A binder for the bacterial DUF3310 domain-containing protein faced a problem of mixed chemistry. The site presented aromatic and methionine side chains, which favor burial, next to charged and polar groups, which give up water only at a cost. A helical minibinder of 90 residues had to accommodate both kinds. All binding outcomes and structures described here were estimated by computation, and none was measured.

Target sequence: MVNNPPHYKDASGIECIEVTKHMQFCGGNCFKYLYRAGQKGDAVEDLKKAAWYAERAWIMSEVLNKEAMDGVRLVAKHRTGNIAQAMNFLAEDFWGMVEMRIKSEITRLENE

Starting binder: MRESLIELLRRWAELEGLAEALRQAADEAVEYLEEGRDEEAAEVLIQLLALLERRERRGIRGEGGDPEADEEVKRRAREFARAQGFKVPD

The two are predicted to dock like this:
């Protein structure tokens, strides 16, 4: 048994799965890729996936329960910029604004 | 028209109990409007409109908002977005 592997936690100390286990499929995947972006792998690729899932979450009319909302907000407090803003919109199932913030971050990274 | 929309959004964003995401979107739209970034403002307003309409269909208003204020925000958002060339359903 591996106890708290470093790559499964960000600065919040909360594992992604501890948040996504309370979420519906598309919204959970959206959060997973937002959580990962810039932590592991290609950030732009992760963000493109997150944006796709945000659109799907809107189409599926997904919402967050209190446990998911609280978890997302706690993680968001340890983020900045477009990622933090996207997570704050996600906490309130505002999927359209999540997508807009993600696309802004992709543009920012591609223009660095 | 822009100035009255900014004033409406600011007053709406100050309503007690308005959902934080709606307040943030209103503030962002105001910022774009003040900067003359009308296309970006319209895009935010379209998303704000869509969320308000979806929550209304689910019996959830602006979560502590005022129904009359919500309707005026939706009307003005639709009007502004159409003026910028966006296709916005009634």
């Amino acid at each position: 048994m591996v106890n708290n592997p470093p790559h499964y936690k960000d600065a919040s100390g909360i594992e992604c799965i501890e948040v996504t286990k309370h979420m519906q499929f598309c919204g959970g995947n959206c959060f997973k890729y937002l959580y990962r972006a810039g932590q592991k792998g290609d950030a732009v690729e992760d963000l493109k996936k997150a944006a796709w899932y945000a659109e799907r979450a809107w189409i599926m009319s997904e919402v967050l329960n209190k446990e998911a909302m609280d978890g997302v907000r706690l993680v968001a407090k340890h983020r900045t910029g477009n990622i933090a803003q996207a997570m704050n919109f996600l906490a309130e199932d505002f999927w359209g604004m999540v997508e807009m913030r993600i696309k802004s971050e992709i543009t920012r990274l591609e223009n660095e | 028209m822009r100035e009255s929309l900014i004033e409406l959004l600011r007053r709406w964003a100050e309503l007690e109990g308005l959902a934080e995401a709606l307040r943030q979107a209103a503030d962002e739209a105001v910022e774009y409007l003040e900067e003359g970034r009308d296309e970006e403002a319209a895009e935010v307003l379209i998303q704000l409109l869509a969320l308000l309409e979806r929550r209304e269909r689910r019996g959830i208003r602006g979560e502590g908002g005022d129904p009359e204020a919500d309707e005026e925000v939706k009307r003005r958002a639709r009007e502004f977005a159409r003026a910028q060339g966006f296709k916005v359903p009634d």

The starting design met the target through its second and third helices. Helix 2 lay along the target's F89, E92 and F94 and reached R101, while helix 3 ran from the target's M97 and M100, past F94, to W58, S61 and D93. Every mutation was made in the binder and judged against the current lead, the best design up to that point.

## Trial 1: E28D and E43Q

Together, E28D and E43Q were predicted to be beneficial. In helix 2, E28 had formed a salt bridge with the target's R101, whereas the shorter aspartate only grazed the target's F89 and M97. R101 accepted a new partner, hydrogen bonding to the binder's Y32. In helix 3, Q43 rested against the target's M100 as E43 had, and the binder's V44 joined it there.

A neutral amide may be easier to place beside methionine than a carboxylate, but neither mutation was tested alone. Both were carried forward.

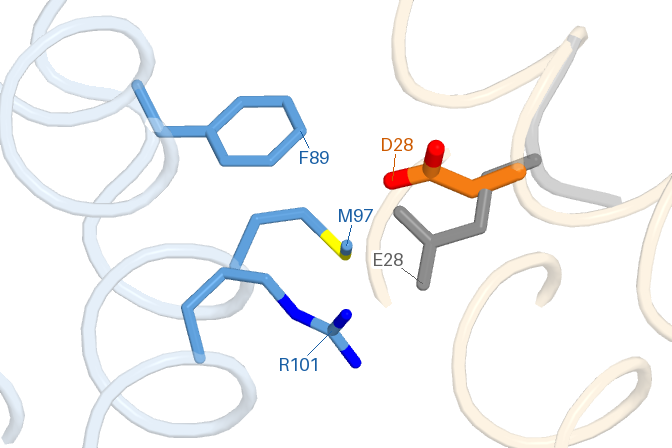
E28D with the target's F89, M97 and R101; in the close-ups, the old side chain is gray, the new one orange and the target's residues blue. In every panel, a dashed line is a polar contact in that particular model; a bond that most other predictions lack is treated as absent in the text.

## Trial 2: A21S and R58A

The combination of A21S and R58A was predicted to diminish binding. A21, in helix 2, had sat against the target's E92 and F94, with a backbone hydrogen bond to E92. Serine preserved these contacts, touched F89 and added another hydrogen bond to E92. In helix 3, however, alanine gave up the salt bridge from R58 to the target's D93 and its hydrogen bond to the backbone of S61.

The lost arginine contacts may have outweighed the gain, or a hydroxyl may have been costly beside the aromatic rings. The current lead stayed as it was.

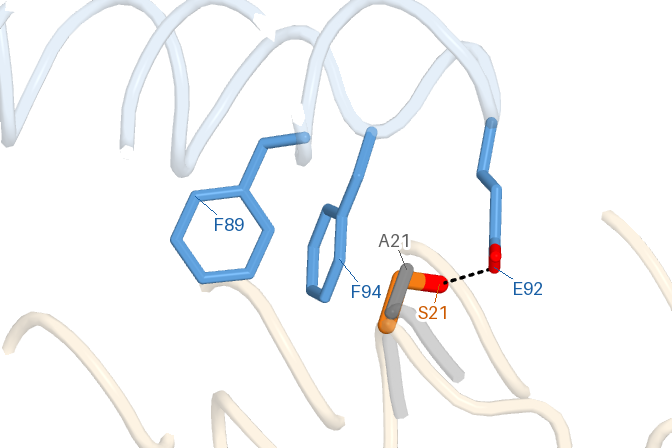
A21S with the target's F89, E92 and F94.

## Trial 3: L48I

L48I was predicted to boost binding greatly. Leucine and isoleucine at this helix 3 position both made only glancing contact with the target's F94, so direct contacts did not explain the gain. Elsewhere, the binder's L22 came to lie against F94, and R54 recovered a hydrogen bond to the target's S61 that the starting design had made.

Moving the side chain's branch closer to the backbone may have adjusted how the binder's helices fitted together. I48 became part of the current lead.

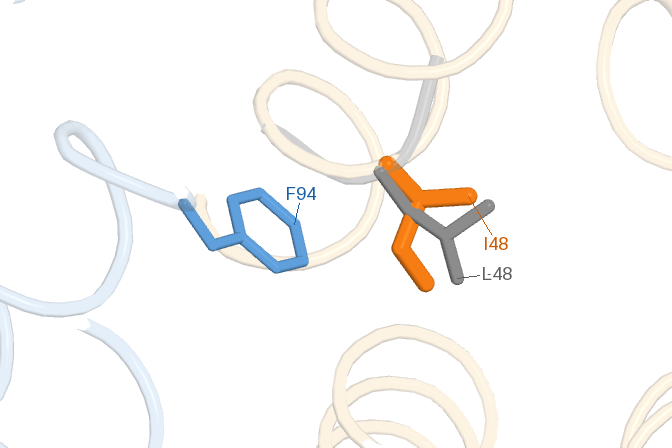
L48I with the target's F94.

## Trial 4: L22M and L51V

Introducing L22M and L51V was predicted to be deleterious. Both leucines, one from each helix, had contacted the target's F94. Their replacements did too, and V51 also touched the target's W58.

The contacts gave no clear cause. Valine is smaller than leucine and less favorable in a helix, and methionine is more flexible, so either could have loosened the fit around the ring. Both leucines were retained.

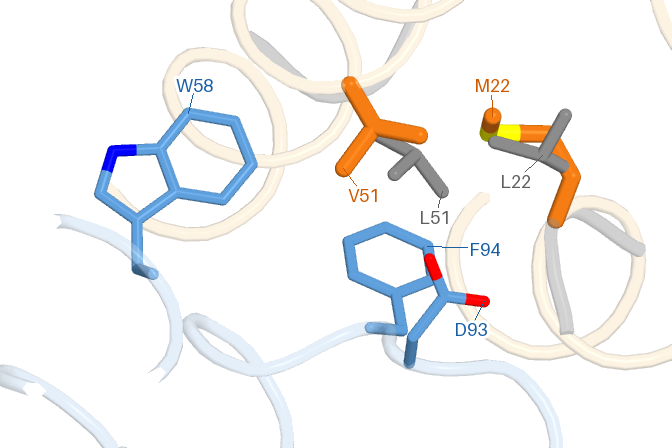
L51V and L22M with the target's W58, D93 and F94.

## Trial 5: Q47L and R54Y

Predicted binding fell sharply with Q47L and R54Y, and the variant could not be placed reliably on the target. In the current lead, Q47 of helix 3 lay across the target's F94, G96 and M97. Farther along that helix, R54 leaned on the target's W58 and S61 and hydrogen bonded to the W58 backbone and to S61.

Leucine branches earlier than glutamine and lacks its polar tip, while tyrosine lacks arginine's charge and flexibility. Either mismatch could have been responsible, and the pair was discarded.

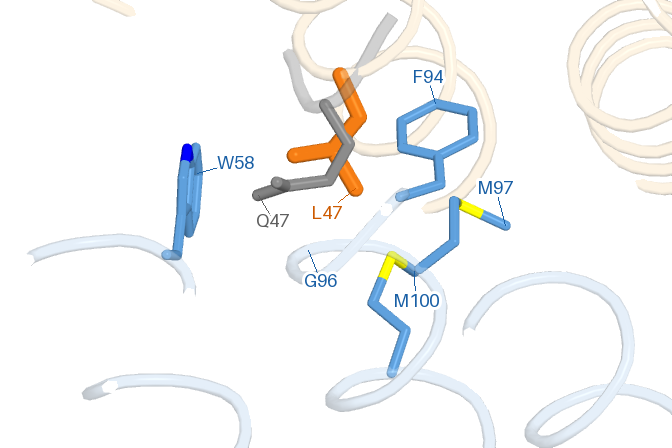
Q47L with the target's W58, F94, G96, M97 and M100.

## Trial 6: R54K

R54K was predicted to be strongly deleterious. Lysine kept the positive charge, the contact with the target's W58, and the hydrogen bonds to the W58 backbone and S61. Only the close packing against S61 disappeared.

That difference seemed small for so large an effect. Arginine's flat guanidinium group can lie against an aromatic ring while donating hydrogen bonds in several directions, which lysine's compact ammonium group may have imitated poorly. Charge alone appeared insufficient, and R54 stayed.

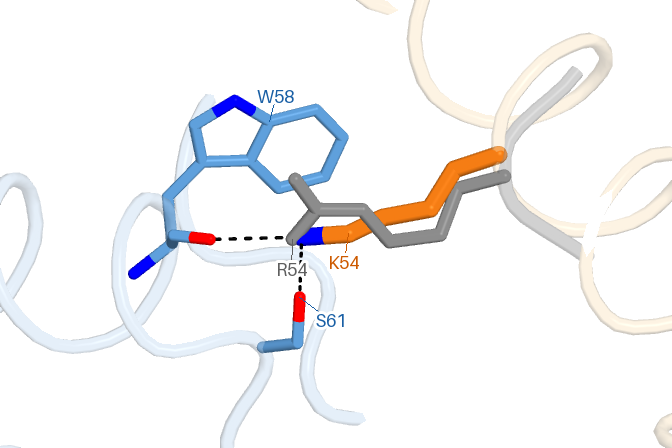
R54K with the target's W58 and S61.

## Trial 7: V44I and L51H

V44I with L51H was predicted to be neutral. In helix 3, I44 touched the target's M97 and M100 just as valine had, and H51 took over leucine's contact with F94. The binder's Y32 lost its hydrogen bond to the target's R101.

The methionines appeared to accommodate an extra carbon, and F94 a more polar neighbor, although opposing effects could have cancelled. Neither mutation was adopted.

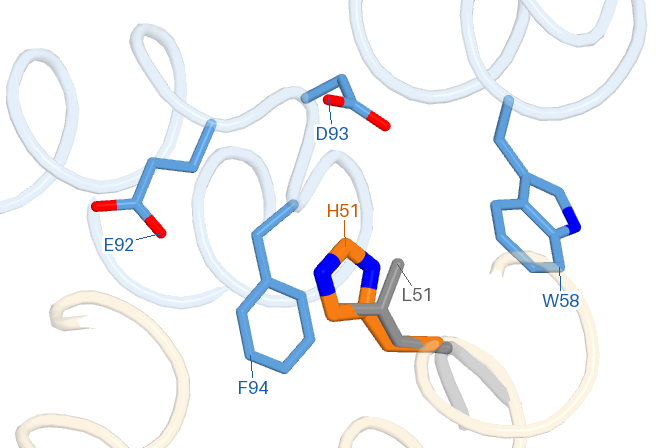
L51H with the target's W58, E92, D93 and F94.

## Trial 8: D28N

D28N left predicted binding essentially unchanged. Aspartate had only brushed the target's F89 and M97, while asparagine settled against M97 and hydrogen bonded to the target's Q85.

An exposed hydrogen bond often gains little because it replaces bonds to water. The result also suggested that the negative charge at position 28 was dispensable. The current lead kept D28.

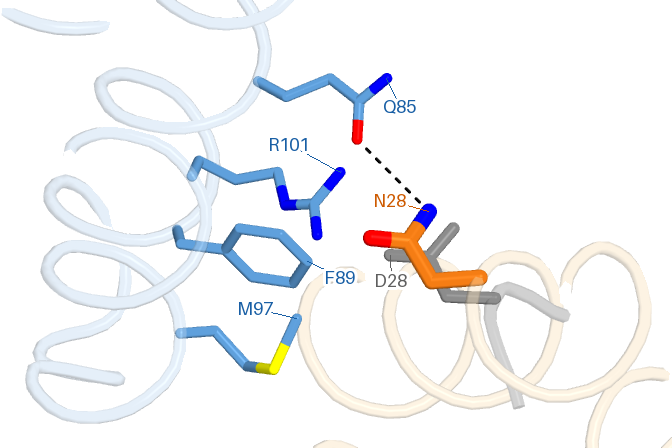
D28N with the target's Q85, F89, M97 and R101.

## Trial 9: L51F

The prediction for L51F was also neutral. Phenylalanine met the target's F94 as leucine had, while the binder's R54 ceased to press against the target's S61.

Position 51 evidently had room for an aromatic ring, but extra nonpolar surface alone brought no predicted advantage. Leucine remained.

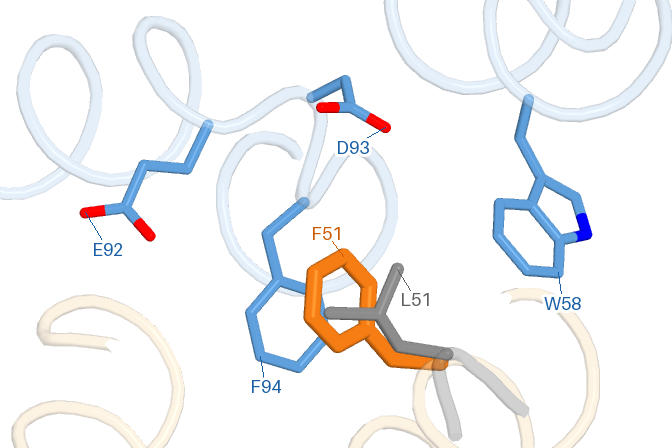
L51F with the target's W58, E92, D93 and F94.

## Trial 10: A21D

A21D was predicted to diminish binding severely, and no dependable binding arrangement emerged. Alanine had fitted against the target's E92 and F94, close enough for a backbone hydrogen bond to E92.

In that arrangement, aspartate would bring a carboxylate beside another carboxylate and an aromatic ring. Repulsion, loss of hydration and crowding were all plausible penalties. A21 was kept.

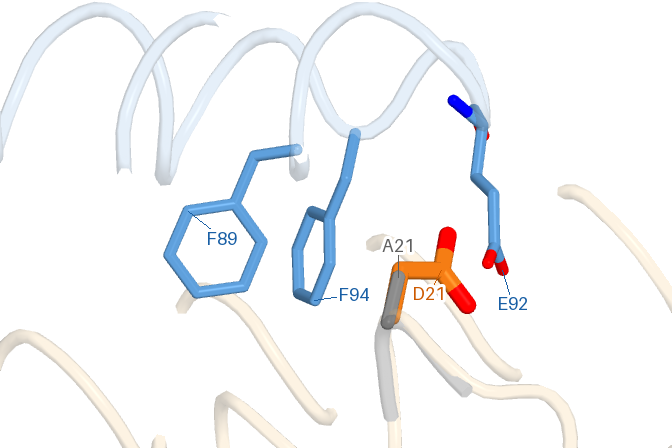
A21D, laid onto the earlier design's pose, with the target's F89, E92 and F94.

## Trial 11: Q47S and R58Y

Q47S and R58Y together were predicted to be highly deleterious. S47 still touched the target's F94, G96 and M97. R58 had only skimmed the target's S61 and V63 in the current lead, and tyrosine found no lasting partner.

The wider interface shifted. The binder lost the hydrogen bonds from A21 to E92, Y32 to R101 and R54 to the W58 backbone. In exchange, its D28 reached the target's M97 and formed a salt bridge with R101, and Y32 met M100. A smaller residue at 47 may have let the helices settle differently, though R58Y could also have contributed. Neither was carried forward.

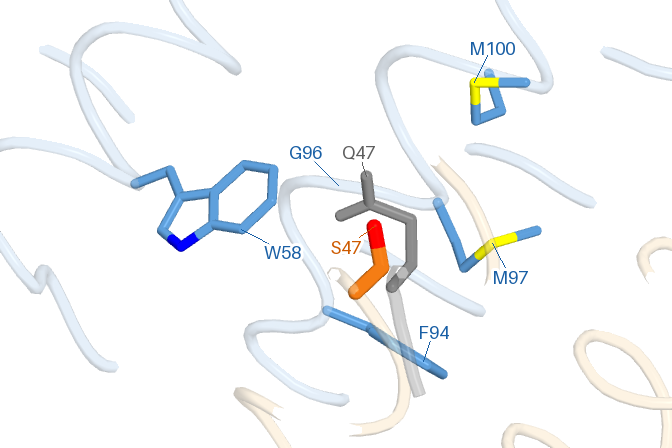
Q47S with the target's W58, F94, G96, M97 and M100.

## Trial 12: A21L and R54D

A large loss of binding was predicted for A21L with R54D, and the model gave no trustworthy complex. Leucine put bulk where alanine had approached the target's E92 and F94 closely. Aspartate reversed the charge of R54 and could neither match its reach nor donate its hydrogen bonds to the target's W58 backbone and S61.

Both explanations agreed with earlier trials, but their shares could not be separated. The current lead was unchanged.

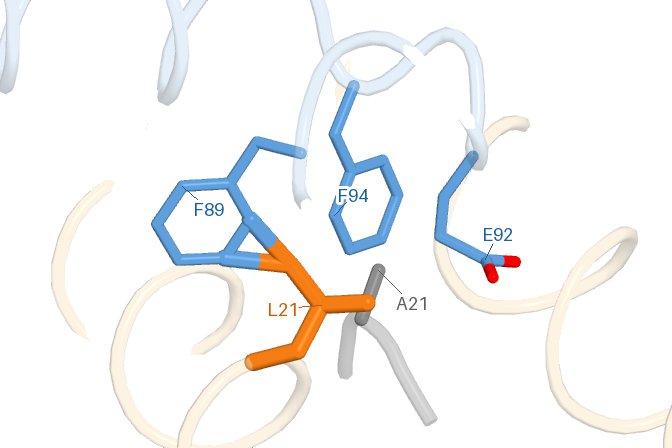
A21L with the target's F89, E92 and F94.

## Trial 13: V44F

V44F was predicted to be strongly deleterious, leaving the binder's placement uncertain. Valine had nestled against the target's M97 and M100.

Methionine often pairs well with aromatic rings, and isoleucine had seemed tolerable here in trial 7, so size and shape were likelier obstacles than hydrophobicity. A rigid phenyl ring probably exceeded the available space. V44 was retained.

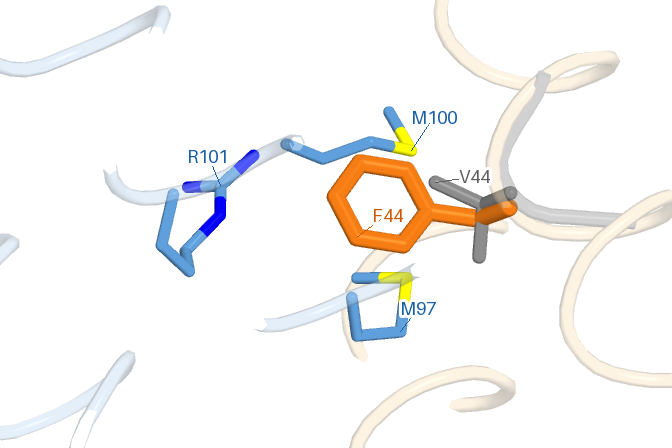
V44F, laid onto the earlier design's pose, with the target's M97, M100 and R101.

## Trial 14: E20D and Q24Y

The helix 2 mutations E20D and Q24Y were predicted to diminish binding greatly, and no convincing docked structure was obtained. E20 had made only slight contact with the target's E92, while Q24 had rested on the target's F89.

Tyrosine might have crowded F89, and aspartate, a poorer helix former than glutamate, might have disturbed the nearby A21. Both explanations remained conjectural, and the pair was dropped.

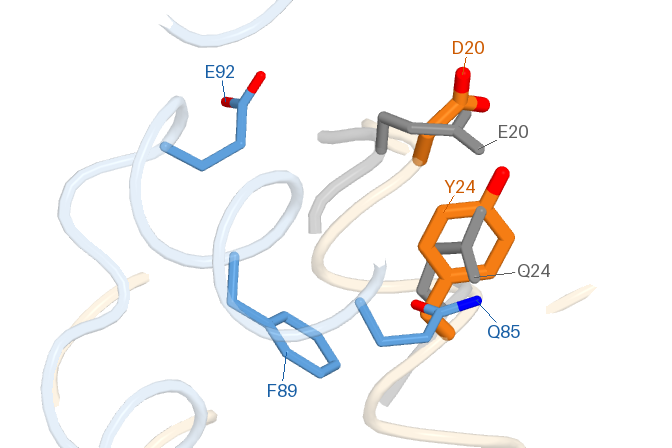
Q24Y and E20D with the target's Q85, F89 and E92.

## Trial 15: Y32V and R55Q

Combining Y32V with R55Q was predicted to be very deleterious. Y32, in helix 2, had hydrogen bonded to the target's R101. R55, in helix 3, had formed a salt bridge with the target's D93 and a hydrogen bond to the E92 backbone. Neither shorter replacement maintained contact with the target.

Removing polar links from both helices at once probably accounted for the loss, although the trial could not rank their importance. Y32 and R55 stayed.

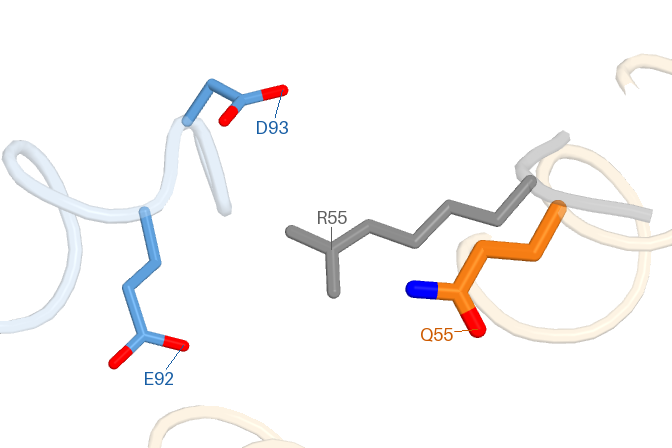
R55Q with the target's E92 and D93.

## Trial 16: D28I and L51Y

D28I with L51Y was predicted to boost binding. Where aspartate had been marginal, I28 lay against the target's F89 and R101. Y51 kept the contact with the target's F94 and added a hydrogen bond to the E92 backbone. The binder's R55 lost its own bond to that backbone and its salt bridge with D93.

Since phenylalanine at 51 had been neutral, the tyrosine hydroxyl may have mattered, perhaps by taking over part of the role of R55. Better nonpolar contact at 28 was equally plausible. Both mutations were carried forward.

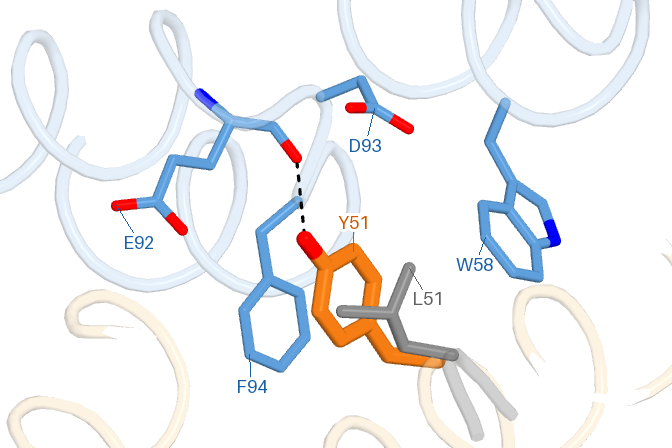
L51Y with the target's W58, E92, D93 and F94.

## What the predictions favored

The design from trial 16 was the best overall. It differed from the start by E28I, E43Q, L48I and L51Y, had a confidently modelled interface, and was predicted to bind far better.

Final binder: MRESLIELLRRWAELEGLAEALRQAADIAVEYLEEGRDEEAAQVLIQILAYLERRERRGIRGEGGDPEADEEVKRRAREFARAQGFKVPD

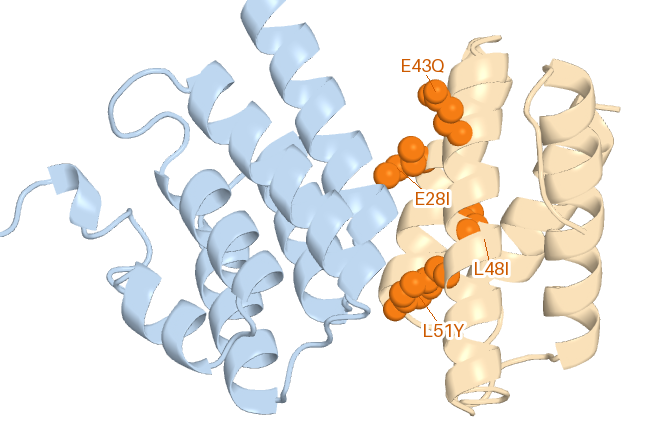
The final complex, with the target in pale blue, the binder in pale orange and the side chains that differ from the start as orange spheres.

The predictions favored a closely fitted cover over the target's F89, F94, M97 and M100. The binder's A21, L22, A25, Q47 and Y51 surrounded F94, while Q24 and I28 met F89, and Q43 and V44 met M100. Within this patch, the preferred residues were a small, uncharged one at 21, a modest aliphatic one at 44 and, on the evidence of paired mutations, glutamine at 47. Isoleucine was clearly favored at 48, just outside direct packing. Positions 28 and 51 were more permissive, with isoleucine and tyrosine the best combination tried.

Around that patch, the predictions favored specific polar partners, above all arginine at 54 for the target's W58 and S61. The binder's Y32 bonded to R101, R58 to S61 and D93, and Y51 and the A21 backbone to E92. The changes to avoid were an acid at 21, a bulky ring at 44, replacement of R54 even by lysine, and removal of Y32 and R55 together.